Changes to a minibinder against a Pedobacter DUF433 protein

The target was a DUF433 domain-containing protein from Pedobacter.

Target sequence: MKSQESKLLERITFIPGLMGGKPTIRGNRFTVIDIMELLSSGMTHEQILEEHPILEADDIKAALVFSTKQLRDEYVSSPVFQTIQKYNFVLKFPAINLQEI

Starting binder sequence: PPSFRTYTVNLEEASDDKIRQLAEAALEYIREEDPEFAEVFQEVLEEMTSPRVRAEAILIQALYFNPEEEQ

Folding the sequences together gives this model.
């Protein structure tokens, strides 16, 4: 068991009656999909934390790890991944020796 | 300051080559910015057998590392 991965994933909760049973953040009315939508729209993790004081930095990391593990098991059938595949991802990182693609 | 370049990618539409190249660049950046998180993520990636899925997973994680936008 990975201590850091396991610690992050403990933040993901499935509570009947809360957000329709969707994966939520530490029992709050905030879902993994909500976090992924904010990130996909181009918000930085710092902006998300500022606008949503209930969230912590590790909550965002937990949502990312959880979403990635969904890809591992079920590429096409993951509800979280199917939702975010439709978004245009806005990614910013340093220009490196990539060919113009 | 470093020159950041903006990449817009749609996972349903992008070619395998585009996704792979972006993912390679993104993974290098992630490892530099947060090596501890990169290590956790690397173990999840090693369980994936599809190169396309692995590259997509890297791009999803890269969303965390977008810098703040300049006004």

All structures and binding effects described here were computed, and none was measured.

The first step was L11F. In the starting binder, loop residue Leu11 lay against the target's Gln85 and Phe89. The variant ranked better and became the working design. Phe11 kept both partners, although binder Ile60 lost touch with Phe89. The larger, aromatic side chain probably covered the target's ring more fully.

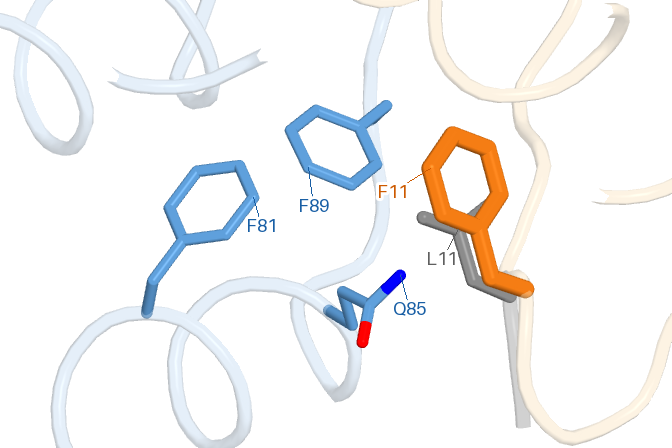
L11F beside target Phe81, Gln85 and Phe89, with the old side chain gray, the new one orange and the target's residues blue. The close-ups each come from a single predicted structure, whose polar contacts are dashed; only those that persist from model to model count as bonds in the text.

Step 2 combined F4Y/V44A. Phe4, on the binder's strand, rested on target Phe93 and Pro94, and Val44, in its second helix, touched target Lys69. The pair ranked far worse and was dropped. No reliable complex was modelled. Alanine may have left a gap against the target's helix, but the two changes were not separated.

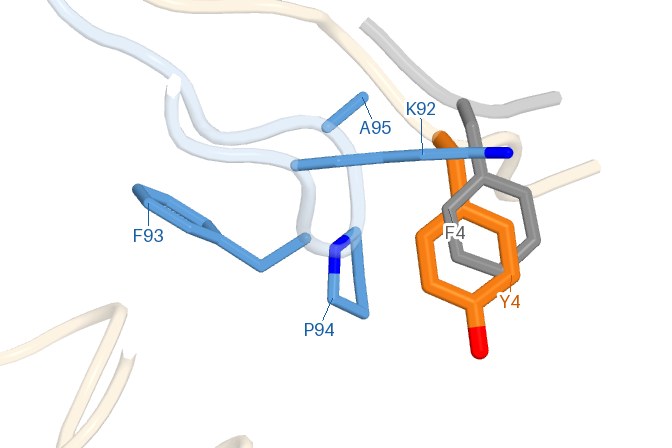
F4Y near target Lys92, Phe93, Pro94 and Ala95.

In step 3, L63Y/P67F replaced third-helix Leu63, nestled among target Leu39, Ser40, Phe89 and Leu91, and loop residue Pro67, which touched target Lys92. This was predicted to be very damaging and was not kept. The binder's placement became uncertain. Tyrosine might have crowded the leucine's site, or losing proline might have loosened the loop.

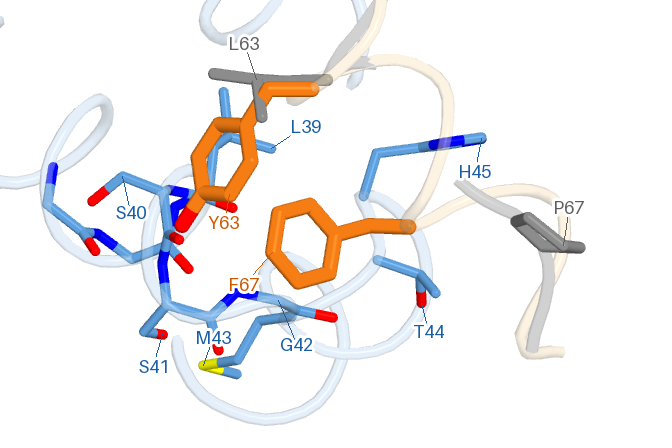
L63Y/P67F laid onto the earlier design's pose, by target residues Glu37 through His45.

Step 4 was E47Q alone. In the binder's second helix, Glu47 formed salt bridges with target Lys69 and Arg72, while lying near the like-charged Glu5. Predicted affinity was far lower, so the glutamate stayed. The model found no dependable binding position. Because glutamine is similar in size but neutral, the negative charge was probably what suited this basic patch.

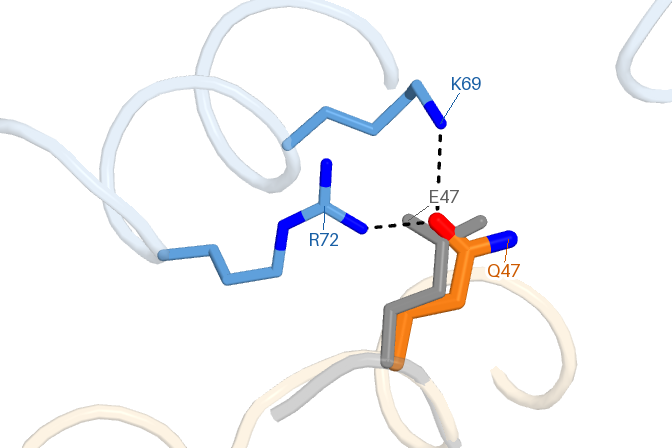
E47Q with target Lys69 and Arg72.

K18F, in step 5, altered a first-helix lysine that lay on target Ile101. The ranking was essentially unchanged, and the working design was retained. Phe18 only grazed target Leu98, and small contact shifts elsewhere went both ways. The ring apparently found too little surface to add much.

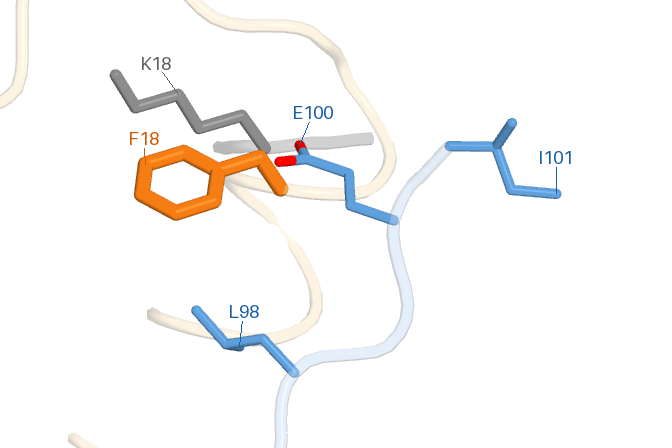
K18F near target Leu98, Glu100 and Ile101.

Step 6 tried F4Y/T6V/E36A. On the binder's strand, Phe4 touched target Phe93 and Pro94 and Thr6 touched target Lys92; second-helix Glu36 met target Gln4. A large predicted loss ruled out the set. With no trustworthy pose, the cause was unclear. F4Y had now appeared in two losing variants, but never alone.

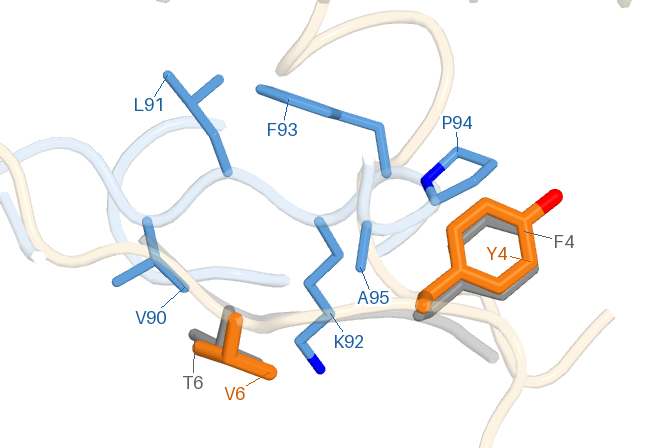
F4Y/T6V laid onto the earlier design's pose, along target Val90 through Ala95.

Step 7 introduced F4Y/E12P/K18F/E56M. Binder Phe4 sat on target Phe93 and Pro94, loop residue Glu12 on target Lys86, and Lys18 on target Ile101, while third-helix Glu56 hydrogen-bonded to target Gln85. Predicted affinity was higher, and all four were carried forward. Tyr4 and Phe18 kept their predecessors' partners, Pro12 met Gln85, and Met56 reached target Leu71. Binder Ile60 picked up target Met36 and Phe89, though binder Asn10 lost a hydrogen bond to Lys86's backbone. A stiffer loop and more nonpolar packing may have helped, but no single change could be credited. Tyr4 was evidently acceptable in this company, which cast suspicion on its earlier companions.

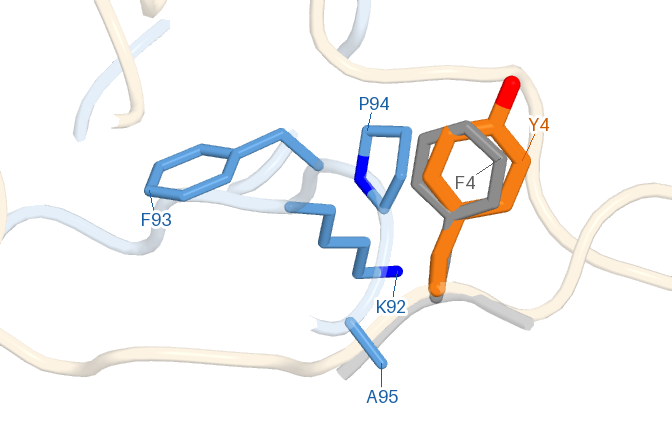
F4Y alongside target Lys92, Phe93, Pro94 and Ala95.

Y29E/E43R/L63K made up step 8. The binder's first-helix Tyr29 covered target Phe93 and Pro94, second-helix Glu43 was close to target Glu5, and Leu63 touched target Leu39, Phe89 and Leu91. The variant ranked much worse and was discarded. It could not be placed with confidence. Putting charges into two hydrophobic sites plausibly outweighed any relief of the repulsion from Glu5.

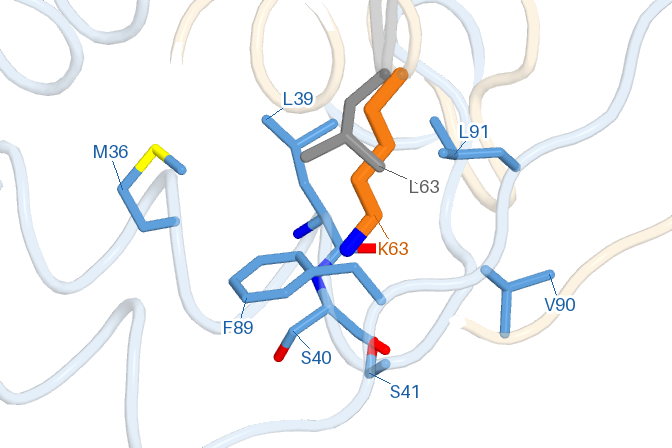
L63K laid onto the earlier design's pose, among target Met36, Leu39, Ser40, Phe89 and Leu91.

Step 9 was S3L/T8V/F11Y/E43K. Binder Ser3 made a backbone hydrogen bond with target Ala95, strand residue Thr8 touched target Asn88, Phe11 rested on target Ile84 and Phe89, and Glu43 neighbored target Glu5. The predicted effect was severely damaging, and none was adopted. No credible pose emerged to explain it. A hydroxyl at position 11 might have been unwelcome among nonpolar partners. Both variants with a positive charge at 43 had fared badly, though each carried other changes.

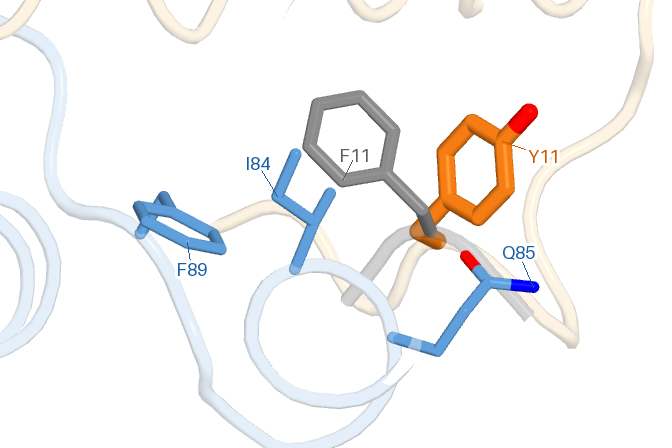
F11Y laid onto the earlier design's pose, near target Ile84, Gln85 and Phe89.

In step 10 came F37Y/Q61N/N66Q. The binder's second-helix Phe37 lay on target Lys61 and Val65. Third-helix Gln61 hydrogen-bonded to target Thr68 and the backbone of target Leu64. Loop residue Asn66 touched target Leu91 and bonded to the backbone of target Val90 and Lys92. The result was a predicted gain, making this the working design. Tyr37 additionally reached target Leu8. Asn61 kept the Thr68 bond and Gln66 the Lys92 bond, while those to Leu64 and Val90 disappeared. Binder Tyr7 gained packing and a hydrogen bond with target Ile96. The improvement may have come from a better overall fit, since the changed residues themselves lost hydrogen bonds.

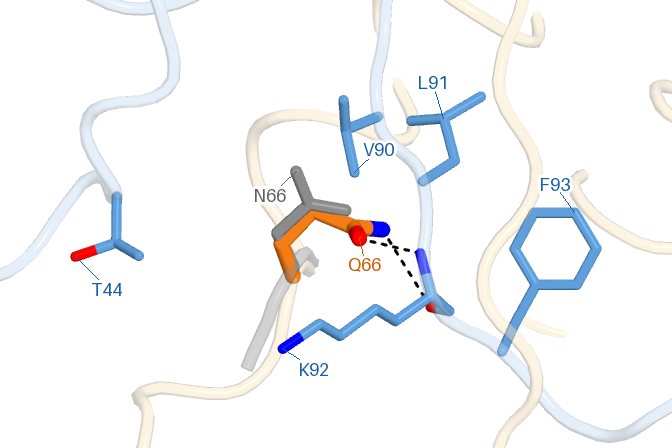
N66Q with target Thr44, Val90, Leu91, Lys92 and Phe93.

Step 11 paired T49R/I60L. Binder Thr49, in a loop, had no lasting target contact, and third-helix Ile60 touched target Ile84 and Phe89. This ranked better, and both changes were kept. Arg49 also made no stable contact, whereas Leu60 held the old partners and added target Met36 and Leu64. Binder Met56 shifted from target Tyr75 to Ile84. Leucine's different branching probably fitted this hydrophobic pocket better, although an indirect contribution from Arg49 was not excluded.

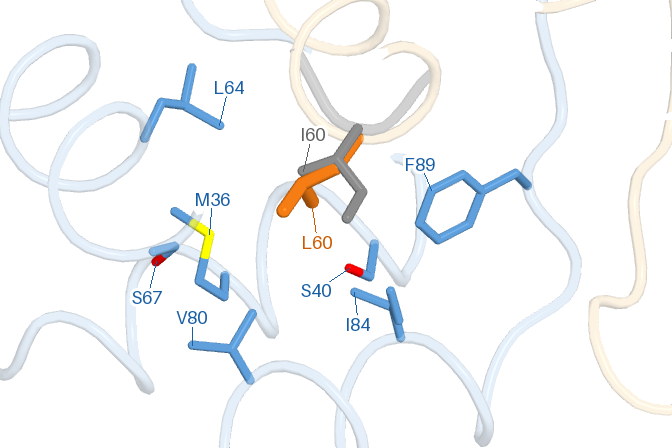
I60L among target Met36, Leu64, Ile84 and Phe89.

T6E/A57N followed in step 12. Binder Thr6 only brushed target Val90, Leu91 and Lys92, and third-helix Ala57 just reached target Thr68 and Leu71. Predicted affinity was much lower, so the working design stood. Yet Glu6 leaned on Val90 and Lys92, and Asn57 met both of alanine's neighbors and hydrogen-bonded to Thr68. Binder Met48 moved from target Leu71 and Arg72 to Thr68. The added contacts did not explain the loss; possibly asparagine crowded the helices or was costly to bury.

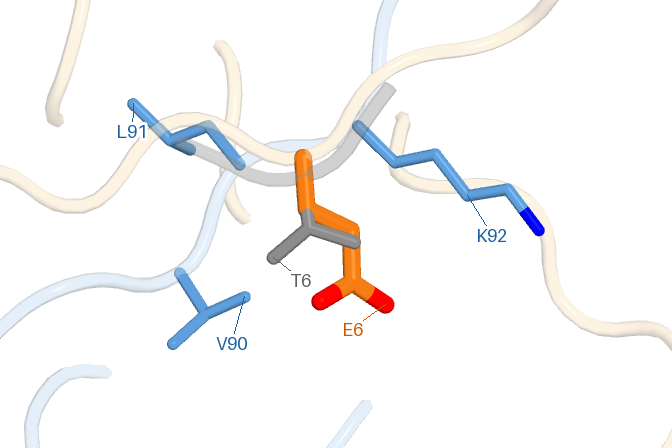
T6E beside target Val90, Leu91 and Lys92.

Step 13 tested R5W/Q66F/P67T. On the binder's strand, Arg5 paired through its backbone with target Phe93. Gln66 touched target Leu91 and Lys92 and hydrogen-bonded to the latter's backbone, and Pro67 also lay on Lys92. The trio was rejected after a large predicted loss. Trp5 preserved the pairing and touched target Ala95, but Phe66 lacked the hydrogen bond and Thr67 made only glancing contact. Binder Tyr7 also let go of target Ile96. Weaker anchoring along the target's strand was a plausible cause.

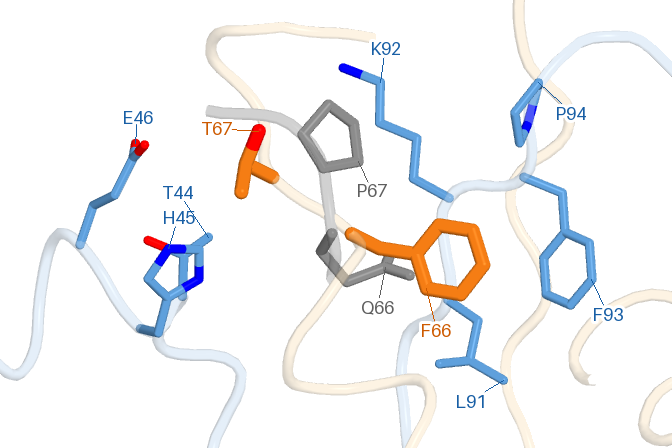
Q66F/P67T near target Thr44, His45, Leu91 and Lys92.

Step 14 was Y29F/Y37G. Binder Tyr29 contacted target Phe93 and Pro94, and Tyr37 spanned target Leu8, Lys61 and Val65. It ranked far worse and was set aside. Phe29 retained both partners, but Gly37 had no consistent contact, and the salt bridge from binder Asp34 to Lys61 vanished. Glycine was the likelier culprit, as it removed a broad packing surface and tends to destabilize helices.

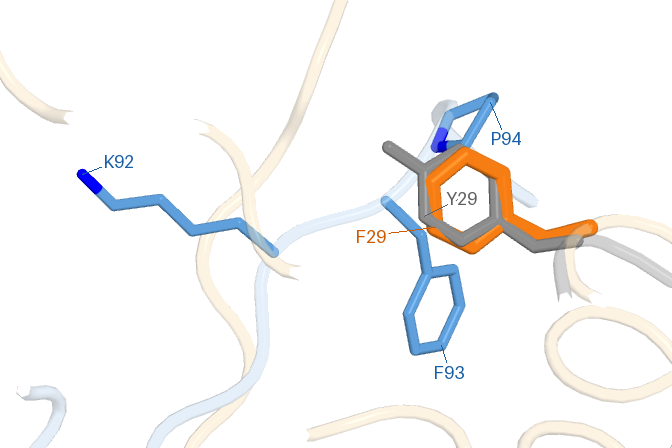
Y29F next to target Lys92, Phe93 and Pro94.

V40I/F41L, in step 15, changed neighbors in the binder's second helix. Val40 touched target Gln4 and Glu5, and Phe41 touched target Thr68. The pair was predicted to be advantageous and entered the working design. Ile40 kept its partners and extended to target Val65, while Leu41 stayed on Thr68. Slightly more bulk at one position and less at the next may have let the helices fit more closely.

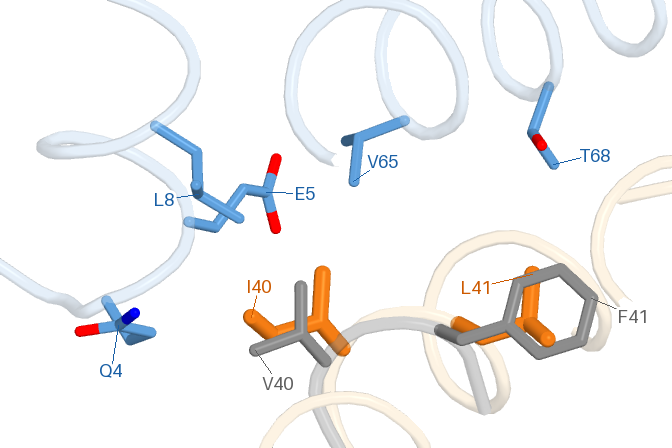
V40I/F41L facing target Gln4, Glu5, Leu8, Val65 and Thr68.

Step 16 applied Q21H/L60Y/Q66M. The binder's first-helix Gln21 touched target Leu98 and Gln99 and hydrogen-bonded to the latter's backbone. Leu60 sat among target Met36, Leu64, Ile84 and Phe89, and Gln66 touched target Leu91 and bonded to Lys92's backbone. Predicted affinity was lower, and the changes were not retained. His21 touched target Ile101 instead, Met66 kept only Leu91, and Tyr60 had the same neighbors as leucine. The lost hydrogen bonds, or a bulky polar ring in the pocket, could have been responsible.

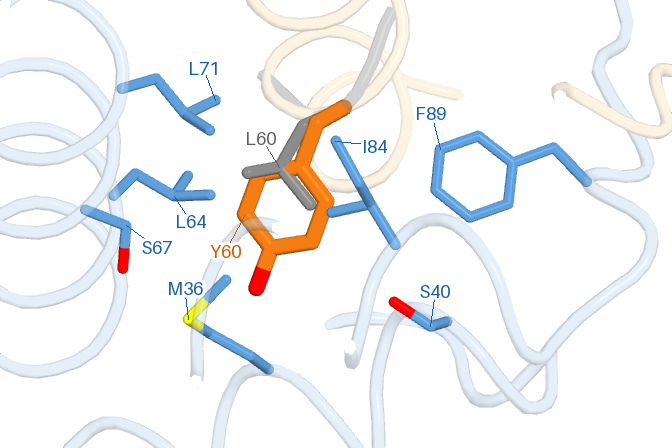
L60Y among target Met36, Leu64, Leu71, Ile84 and Phe89.

The best design was the one from step 15. It carried F4Y/L11F/E12P/K18F/F37Y/V40I/F41L/T49R/E56M/I60L/Q61N/N66Q, had a confidently predicted interface, and ranked far better than the start.

Final binder sequence: PPSYRTYTVNFPEASDDFIRQLAEAALEYIREEDPEYAEILQEVLEEMRSPRVRAMAILLNALYFQPEEEQ

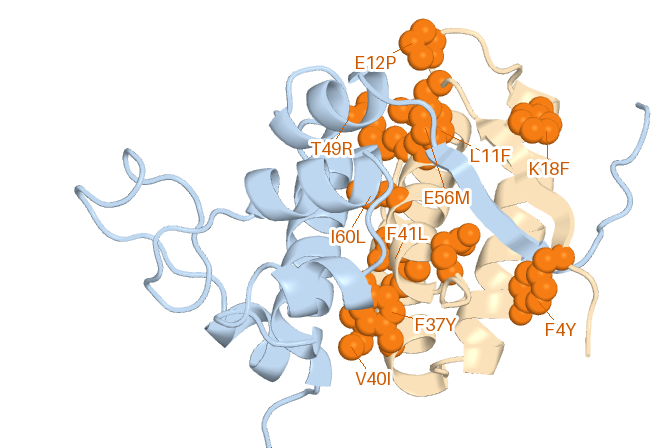
The whole final complex, with the target pale blue, the binder pale orange and side chains that differ from the start as orange spheres.

Overall, the predictions favored a binder whose strand paired, through Arg5, Tyr7 and Val9, with the target's strand at Phe93, Leu91 and Phe89. Aromatic binder residues at 4, 7 and 29 covered target Phe93, and phenylalanine at 11 suited target Phe89. The hydrophobic surface around target Met36, Leu39, Leu64, Ile84 and Leu91 was best served by leucines at binder positions 60 and 63, with methionine at 56. Along the target's helix from Lys61 to Arg72, the preferred binder had an aromatic at 37, medium aliphatic residues at 40, 41 and 44, and a negative charge at 47. Amides at binder positions 21, 61 and 66 supplied hydrogen bonds to target Gln99, Thr68 and Lys92, respectively.

The clearest change to avoid was neutralizing binder Glu47. Less certainly, because they came in combinations, the predictions disfavored shrinking binder positions 37 or 44, placing tyrosine at 60 or 63, putting charges at 29 or 63, enlarging Ala57, replacing Pro67, and giving up the hydrogen-bonding amide at 66.